# Fitting a minibinder to a pectinesterase inhibitor domain

The target is a pectinesterase inhibitor domain-containing protein from Solanoideae, a subfamily of the nightshades, and the sequence here may cover just one domain. Its site is mostly helical, with a mixture of nonpolar, polar and charged residues.

Target sequence: MENKGLFFLLLLIFCYMKNSNGDQIDDICKKNLDPNLCANSLRKDPKGSSDDFKGLANTILNQCLNNAKENLGQVQKLAPNKCQQICIQQYNLCINTYIPNSVTQLRSDQFTQAIGSILQSGDRALTCEDSCGQSQLSQKNNDFAHLVLVSADVLKTKLQ

Starting binder: MERAIARLASAPDDNDNLTEEEREEVLEAIREFQLALLKRAVREAARSGGDPDEIAELAELLRRLR

The two are predicted to dock like this:
Amino acid sequence: MENKGLFFLLLLIFCYMKNSNGDQIDDICKKNLDPNLCANSLRKDPKGSSDDFKGLANTILNQCLNNAKENLGQVQKLAPNKCQQICIQQYNLCINTYIPNSVTQLRSDQFTQAIGSILQSGDRALTCEDSCGQSQLSQKNNDFAHLVLVSADVLKTKLQ
Amino acid sequence: MERAIARLASAPDDNDNLTEEEREEVLEAIREFQLALLKRAVREAARSGGDPDEIAELAELLRRLR
């Protein structure tokens, strides 16, 4: 078997795998403000690519929830001070109120409200950042807020 | 701004009849949040001595969004 035959076979396998698994995610994410983050976030739940928009939107909101929980864990490791206490409060609001509200609103076809709720969670991270200033939390706050923006942009596609 | 975002989250439920005004309010809320992130990114890059070309690209995107 020649090297060119093996190369051609590998190309066919690769193309087939991309077409089978990525078309729906790629369609949603190609117009997103950050197409790569959109696609990577949706693919982090390998358990079940949902065939519909609401399943995929639920996945990215759950990624926001996971990110908020991870960030809360990092905040809790900091020395107790006023900035740490504010950030704990902000990420608890994300985890217990705003992100769950967005998920519920998505499930009820309340896409405008779901966008508002997820953006509220992003504002909590920005409030944490403003309260602490530049710190070891800054990258985590900014990364979470960016995922929130990407998630809102996913939800926005349903308003057309 | 945070007031626009709060209004969206508490808006009346009328998914079948989203007016052009309501749609523009959603787009504006997303844009305002994006602007907030870009302003912070520009400030952080400037403070930490980031790549001047990268800072210039971020600043241009910020200008276009305003």
């Amino acid at each position: 078997m020649e090297n060119k035959g093996l190369f051609f076979l590998l190309l066919l396998i690769f193309c087939y795998m991309k077409n089978s698994n990525g078309d729906q995610i790629d369609d949603i994410c190609k117009k997103n403000l950050d197409p790569n983050l959109c696609a990577n976030s949706l693919r982090k739940d390998p358990k079940g690519s949902s065939d519909d928009f609401k399943g995929l939107a639920n996945t990215i909101l759950n990624q926001c929830l996971n990110n908020a929980k991870e960030n809360l864990g990092q905040v809790q490791k900091l020395a107790p001070n006023k900035c740490q206490q504010i950030c704990i409060q902000q990420y608890n609001l994300c985890i217990n109120t705003y992100i769950p509200n967005s998920v519920t609103q998505l499930r009820s076809d309340q896409f405008t409200q779901a966008i508002g709720s997820i953006l509220q969670s992003g504002d909590r991270a920005l409030t944490c950042e403003d309260s602490c200033g530049q710190s070891q939390l800054s990258q985590k706050n900014n990364d979470f807020a960016h995922l929130v923006l990407v998630s809102a942009d996913v939800l926005k596609t349903k308003l057309q | 701004m945070e007031r626009a975002i709060a209004r969206l989250a508490s808006a009346p439920d009328d998914n079948d009849n989203l007016t052009e005004e309501e749609r523009e309010e959603v787009l504006e809320a997303i844009r305002e949040f994006q602007l907030a992130l870009l302003k912070r990114a520009v400030r952080e890059a400037a403070r930490s001595g980031g790549d001047p070309d990268e800072i210039a690209e971020l600043a241009e995107l910020l200008r276009r969004l305003r």

The 66-residue binder meets this site with two helices and the loop between them. Below, residues numbered up to 66 are the binder's, and all higher numbers are the target's. Every structure and outcome comes from computation, and none has been measured. Each round edits the parent sequence, the best design up to that point.

## The two helices and their footing

Round 1 makes Glu22Arg and Ile30Leu in helix 2. Glu22 has no steady partner, while Ile30 rests against the target's Ile115, Ala152 and Lys156. The calculation favors the pair, and both enter the parent sequence. Arg22 hydrogen-bonds to Thr112, and Leu30 lies against Leu119 and Lys156. Either the added polar link or leucine's different shape could be responsible.

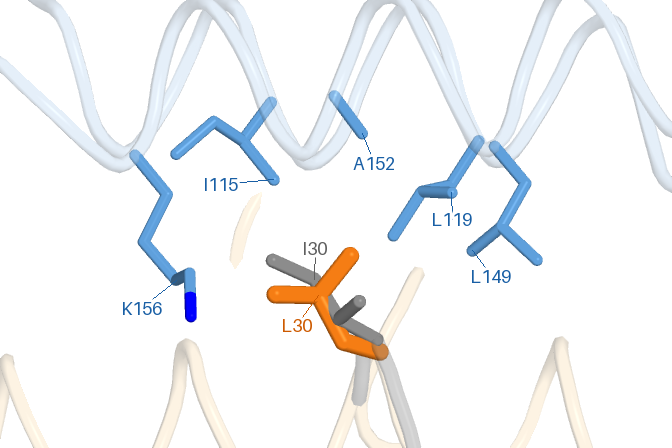
Ile30Leu, with the old side chain in gray, the new one in orange, and target Ile115, Leu119, Leu149, Ala152 and Lys156 in blue. Only one of the repeated predictions is pictured each time, with dashes for its possible hydrogen bonds; the description keeps to bonds found in a majority of the models.

Round 2 tries Leu8Gln in helix 1 and Arg40Gln in helix 2. Leu8 covers Thr112, Ile115 and Gly116, while Arg40 lies along Leu126 and forms a salt bridge with Asp130. The predicted effect is strongly negative, so the parent sequence stands. The binder shifts, Gln8 finds no steady contact, and Gln40 hydrogen-bonds to Asn142. Giving up a nonpolar contact and a charge pair probably costs more than that bond returns.

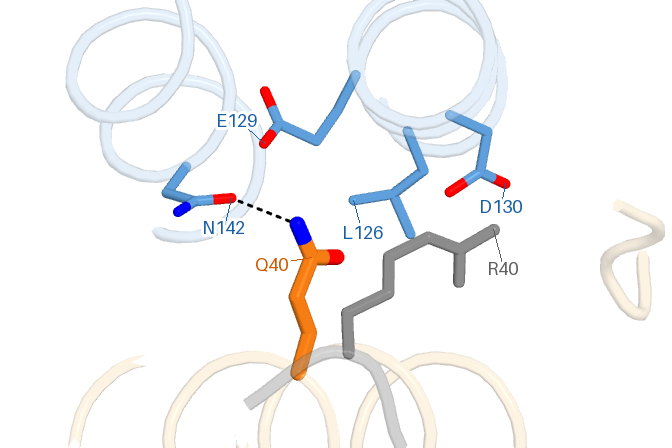
Arg40Gln beside target Leu126, Glu129, Asp130 and Asn142.

Round 3 combines Leu8Val with Phe33Tyr and Ala41Gln in helix 2. Leu8 still covers Thr112, Ile115 and Gly116, and Ala41 has no regular partner. Phe33 sits in a largely nonpolar pocket formed by Leu119, Gly122, Asp123, Leu126, Ala145, Val148 and Leu149. This set is favored by the calculation and carried forward. Val8 touches only Gly116, and Gln41 grazes His146. Tyr33 keeps most of the pocket contacts and hydrogen-bonds to the backbone of Ala145. Such a partner can make a hydroxyl worth burying, although tyrosine's share of the gain is not isolated.

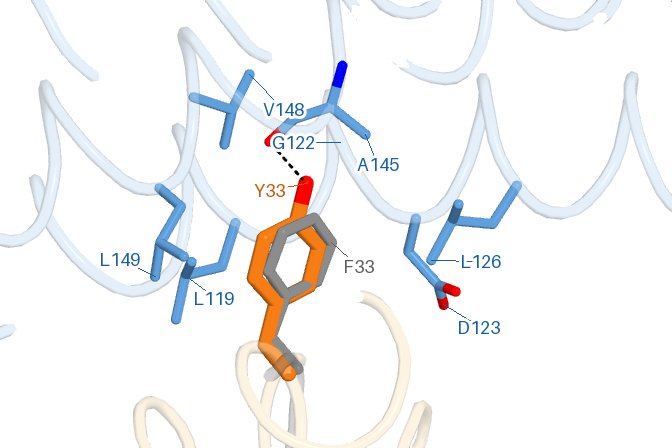
Phe33Tyr among target Leu119, Gly122, Asp123, Leu126, Ala145, Val148 and Leu149.

Round 4 brings Ala36Arg and Glu44His to helix 2. Ala36 makes no steady contact, and Glu44 only brushes Gln134. The predicted effect is positive, and both edits join the parent sequence. Arg36 forms salt bridges with Asp123 and Asp130, hydrogen-bonds to Thr127 and leans on Leu126. His44 hydrogen-bonds to Gln134 and Gln139 and touches Ser138. Both may contribute, with the aspartates plausibly offsetting Arg36's closeness to the positively charged Arg124.

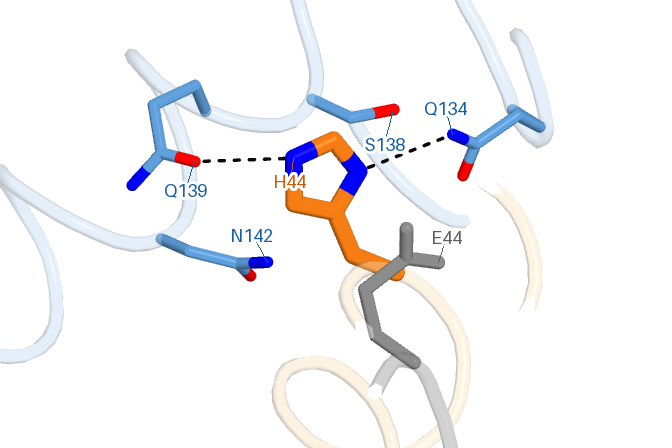
Glu44His with target Gln134, Ser138, Gln139 and Asn142.

## Around helix 1 and the connecting loop

Round 5 introduces Ala9Lys in helix 1, with Asp13Pro and Asp14Lys in the loop. Ala9 nestles against Gly116 and Gln120 and makes a backbone hydrogen bond to Gln113. Asp13 hydrogen-bonds to Thr112 and, through its backbone, to Gln110, while Asp14 has no steady partner. The calculation strongly disfavors the set, and it is dropped. Lys9 retains only Gln120, Pro13 touches Gln113, and Lys14 stays unengaged. Crowding at position 9 or the lost loop bonds could explain this.

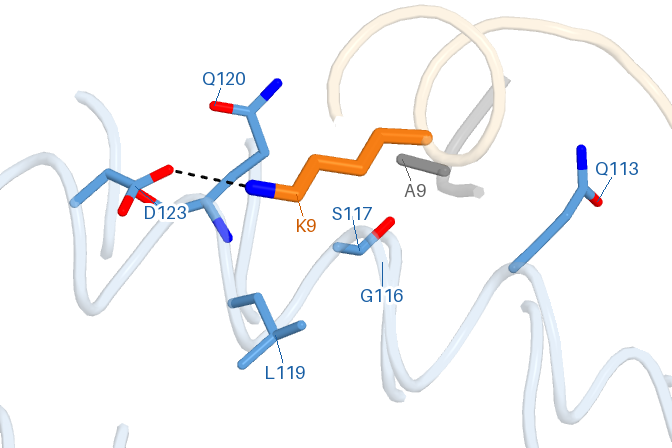
Ala9Lys near target Gln113, Gly116, Ser117 and Gln120.

Round 6 pairs Arg3Leu, near the binder's N terminus, with Ala9Asn. Arg3 forms a salt bridge with Asp123, and Ala9 sits against Gly116 and Gln120. With a large negative predicted effect, neither edit is kept. Leu3 loses touch with the target, and Asn9 trades alanine's contacts for a hydrogen bond to Gln120. Val8 and Asp13 also lose contacts, suggesting that the disturbance spreads along the chain.

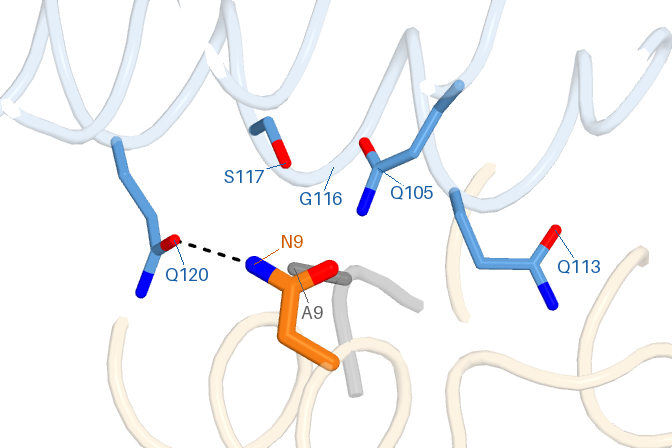
Ala9Asn near target Gln105, Gln113, Gly116, Ser117 and Gln120.

Round 7 makes Asp13Pro and, in helix 2, Arg43Lys. Asp13 bonds to Gln110 and Thr112, whereas Arg43 just reaches Asp130. The calculation sees little difference, and the parent sequence stays. Pro13 skims Gln110 and Gln113, and Lys43 has no steady contact. Ala11 now hydrogen-bonds to Gln113, and Asp14 to Gln110 and Phe111, so neighboring loop residues appear to compensate.

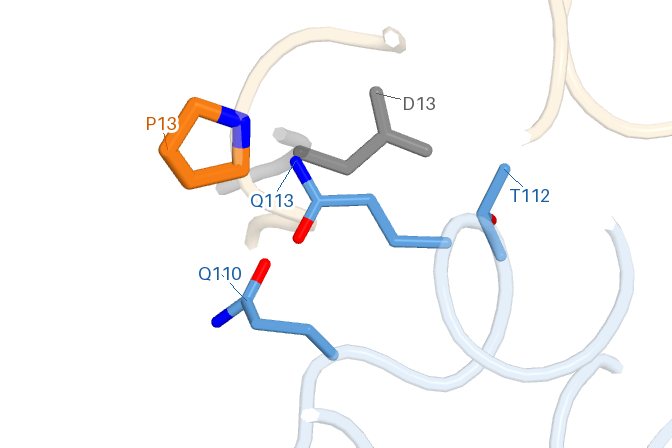
Asp13Pro with target Gln110, Thr112 and Gln113.

Round 8 tries Ala6Tyr and Val8Gly in helix 1, together with Gln41His. Ala6 lightly touches Gln120, Val8 meets Gly116, and Gln41 rests on Asn142. These edits are strongly disfavored by the calculation and discarded. None of the new residues holds a steady contact, and the binder shifts, taking Ile5 off Leu119 and Gln120. Glycine removes nonpolar surface and tends to destabilize helices, making it one plausible cause.

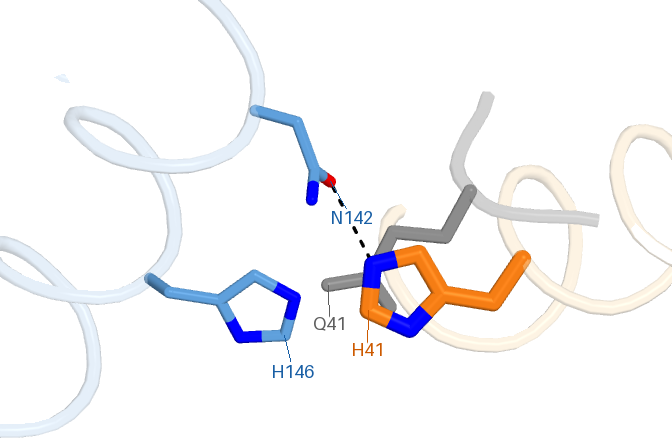
Gln41His beside target Asn142 and His146.

Round 9 edits the loop with Asp13Pro and Asn15Ala. Asp13 has its bonds to Gln110 and Thr112, and Asn15 grazes Asp109. The predicted effect is about neutral, leaving the parent sequence in place. Pro13 rests on Gln110, the backbones of Ala11 and Pro12 bond to Gln113, and Asp14 bonds to Thr112. Again the loop seems to find substitutes.

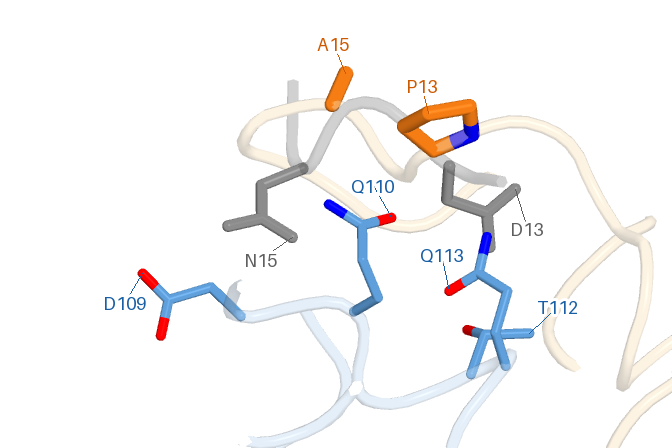
Asp13Pro and Asn15Ala with target Asp109, Gln110, Thr112 and Gln113.

Round 10 combines Ala9Lys and Asp13Pro, replacing the alanine against Gly116 and Gln120 and the aspartate bonded to Gln110 and Thr112. The calculation strongly disfavors this pair, which is set aside. Neither new residue engages the target steadily, and Ile5 and Val8 lose their contacts. Since Pro13 is tolerated in rounds 7 and 9, suspicion falls on lysine, whose bulk may hinder the close approach of helix 1.

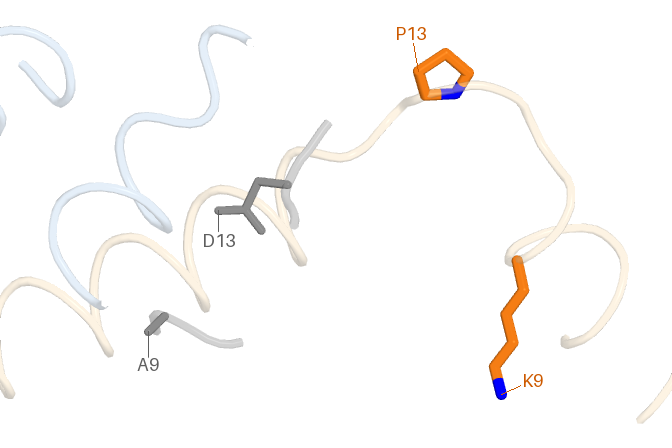
Ala9Lys and Asp13Pro, with the parent binder superimposed on the new pose.

Round 11 puts Ala9Lys with Arg47Gly in helix 2. Ala9 faces Gly116 and Gln120, and Arg47 lies against Gln134. The predicted effect is strongly negative, and the parent sequence is retained. Both positions lose contact, as Ile5 leaves Leu119 and Val8 leaves Gly116. The resemblance to round 10 points toward Lys9, though a glycine in helix 2 may add its own cost.

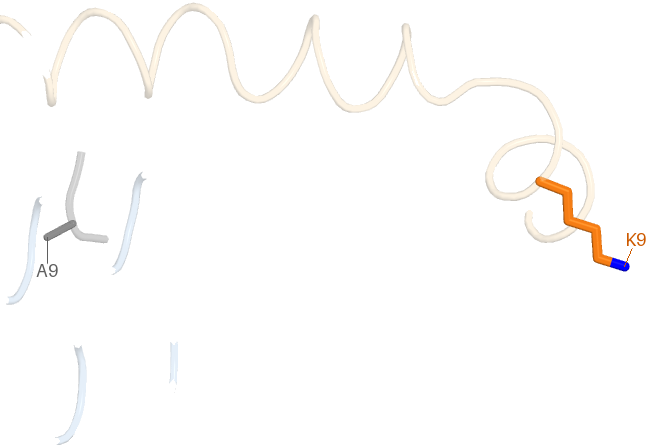
Ala9Lys, with the parent binder overlaid on the new pose.

Round 12 makes Met1Leu at the N terminus and Asn15Ala in the loop. Met1 has no steady partner, and Asn15 only brushes Asp109. The variant is neither favored nor disfavored by the calculation and is not adopted. Neither new residue engages the target and the other contacts hold, suggesting that these positions matter little to the interface.

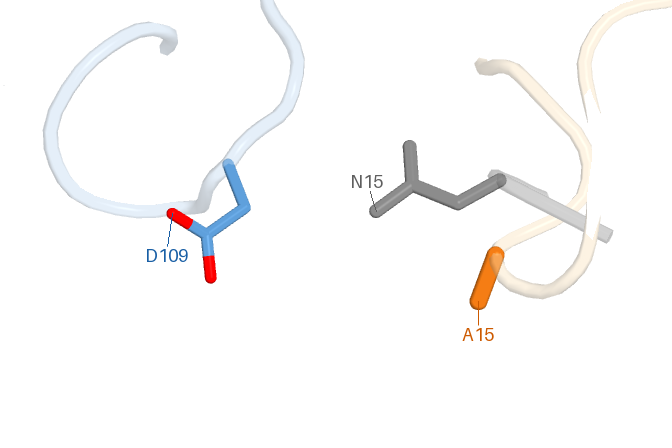
Asn15Ala beside target Asp109.

Round 13 groups Glu2Gln, Ala9Lys and Arg40Ser. Glu2, near the N terminus, has no regular contact, Ala9 meets Gln113, Gly116 and Gln120, and Arg40 engages Leu126 and Asp130. The predicted effect is negative, so the edits are dropped. Gln2 stays free. This time Lys9 keeps alanine's contacts, touches Ser117 and hydrogen-bonds to Gln120, so lysine can be accommodated. Ser40 bonds to Asn142 in place of arginine's partners, and the missing salt bridge may account for the decline.

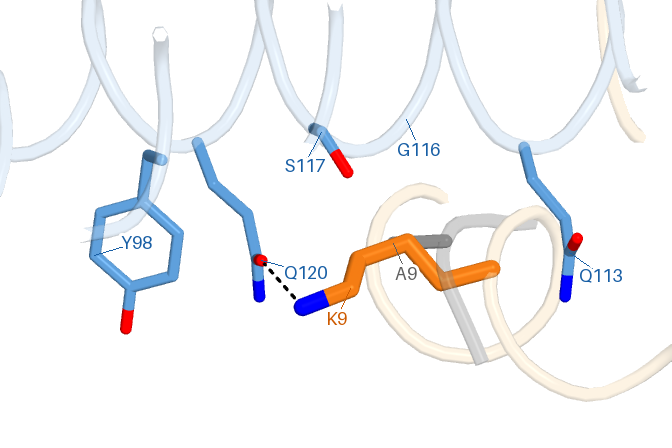
Ala9Lys among target Tyr98, Gln113, Gly116, Ser117 and Gln120.

## The central pocket and its surroundings

Round 14 makes Ala11Val in the loop, plus Arg22Met and Arg36Gln. Ala11 grazes Gln113, Arg22 bonds to Thr112, and Arg36 engages Asp123, Leu126, Thr127 and Asp130. Strongly disfavored by the calculation, the set goes no further. Val11 and Met22 only skim Gln113 and Thr112, respectively, while Gln36 keeps just Leu126. Removing a positive charge from between the aspartates is a likely cost, though the other edits may share the blame.

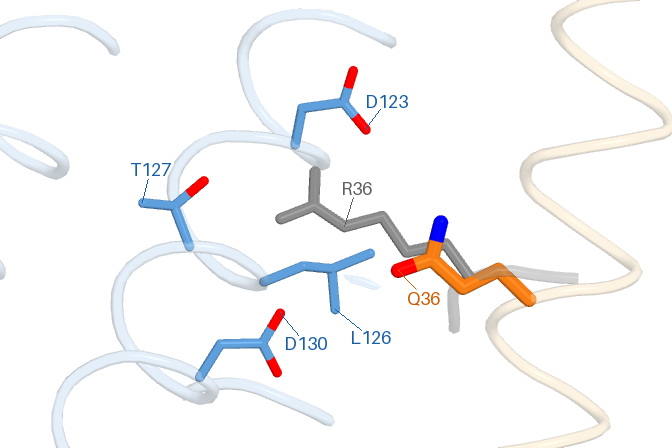
Arg36Gln with target Asp123, Leu126, Thr127 and Asp130.

Round 15 tries Arg3Val and, in helix 1, Ile5Leu. Arg3 pairs with Asp123, and Ile5 lies against Leu119 and Gln120. The calculation disfavors the change, and the parent sequence remains. Leu5 keeps isoleucine's partners and also reaches Asp123, but Val3 has no steady contact. As in round 6, losing Arg3's salt bridge may matter, even though Glu2 now forms one with Arg124, at the price of nearing the like-charged Asp123.

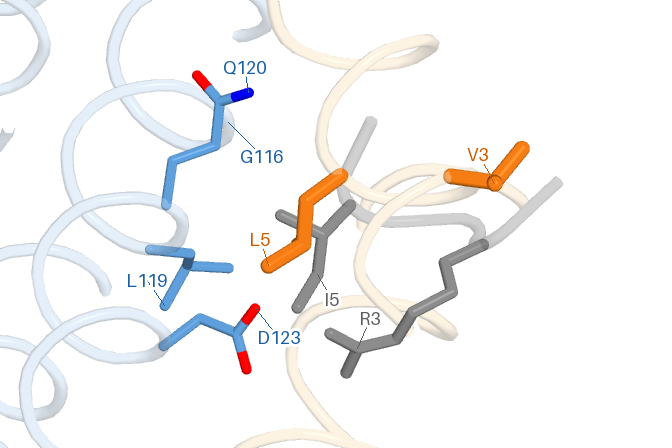
Ile5Leu and Arg3Val with target Gly116, Leu119, Gln120 and Asp123.

Round 16 combines Pro12Asn in the loop with Tyr33Phe. Pro12 lightly touches Gln110 and Gln113, while Tyr33 fills the pocket and bonds to the Ala145 backbone. The predicted effect is large and negative, and neither edit is kept. Phe33 stays in the pocket without that bond, Asn12 has no steady partner, and Val8 and Ala9 leave Gly116. The result fits a useful role for the hydroxyl, but losing proline's rigidity could also explain it.

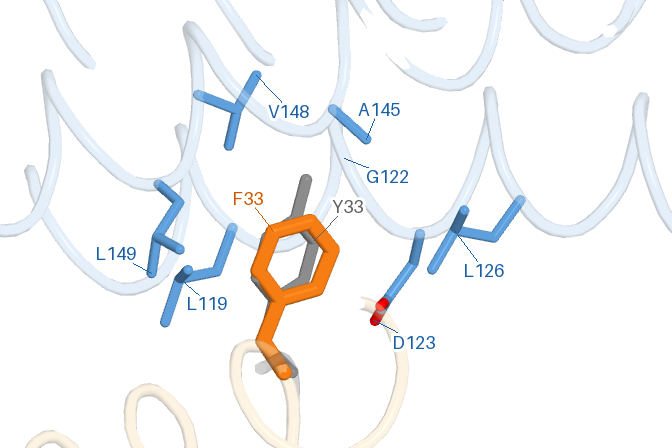
Tyr33Phe among target Leu119, Gly122, Asp123, Leu126, Ala145, Val148 and Leu149.

Round 17 makes Tyr33Leu and His44Asn, replacing the ring in the pocket and the histidine bonded to Gln134 and Gln139. The calculation strongly disfavors the pair, so the parent sequence holds. Leu33 touches Leu119, Gly122, Leu126 and Leu149 but misses Ala145 and Val148. Asn44 only brushes Gln134 and Asn142, and the binder shifts. An underfilled pocket and the lost hydrogen bonds are both plausible causes.

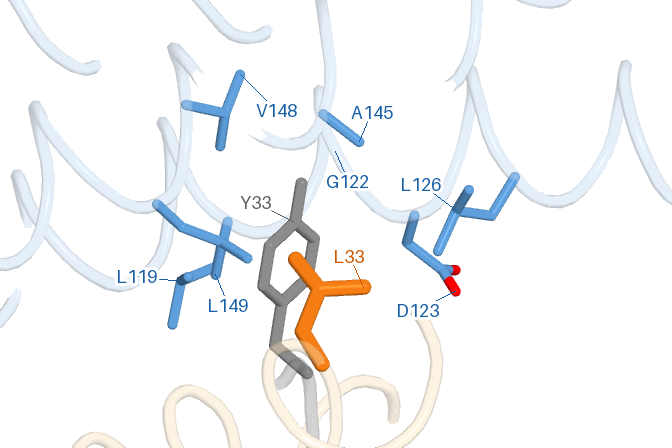
Tyr33Leu among target Leu119, Gly122, Asp123, Leu126, Ala145, Val148 and Leu149.

Round 18 introduces Ala6Ile in helix 1 and Arg23Lys in helix 2. Ala6 just reaches Gln120, as Arg23 does Leu159. The predicted effect is essentially neutral, and the parent sequence is unchanged. Ile6 and Lys23 make the same glancing contacts, as might be expected at the rim of an interface.

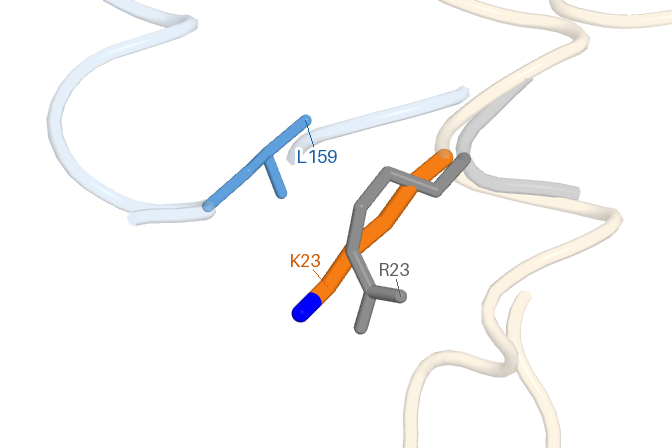
Arg23Lys beside target Leu159.

## The interface as a whole

The best design is the one from round 4, carrying Leu8Val, Glu22Arg, Ile30Leu, Phe33Tyr, Ala36Arg, Ala41Gln and Glu44His. The calculation strongly favors it over the start, and its interface is predicted with confidence.

Final binder: MERAIARVASAPDDNDNLTEERREEVLEALREYQLRLLKRQVRHAARSGGDPDEIAELAELLRRLR

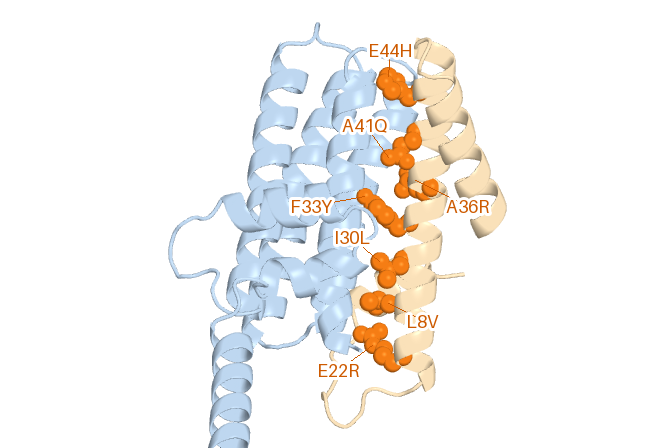
The final complex, with the target in pale blue, the binder in pale orange, and side chains that differ from the start as orange spheres.

The predictions favor a nonpolar face on helix 2, where Val26, Leu30 and Leu37 cover target residues including Ile115, Leu119, Leu126 and Leu149. At its center they favor Tyr33, whose ring fills the pocket and whose hydroxyl reaches the Ala145 backbone. Around this core, arginines at 3, 36 and 40 complement the target's Asp123 and Asp130, while Arg22 and His44 supply hydrogen bonds toward opposite ends of the site. Helix 1 does best with nonpolar residues at 5 and 8 and a small alanine at 9, opposite Gly116.

Positions 1, 6, 13, 15, 23 and 43 tolerate at least some substitution. Because every edit comes in a group, individual preferences remain inferences. With that caution, the predictions argue against enlarging position 9, placing glycine or glutamine at 8, removing the arginines that face the aspartates, or giving up the tyrosine's ring or hydroxyl at 33.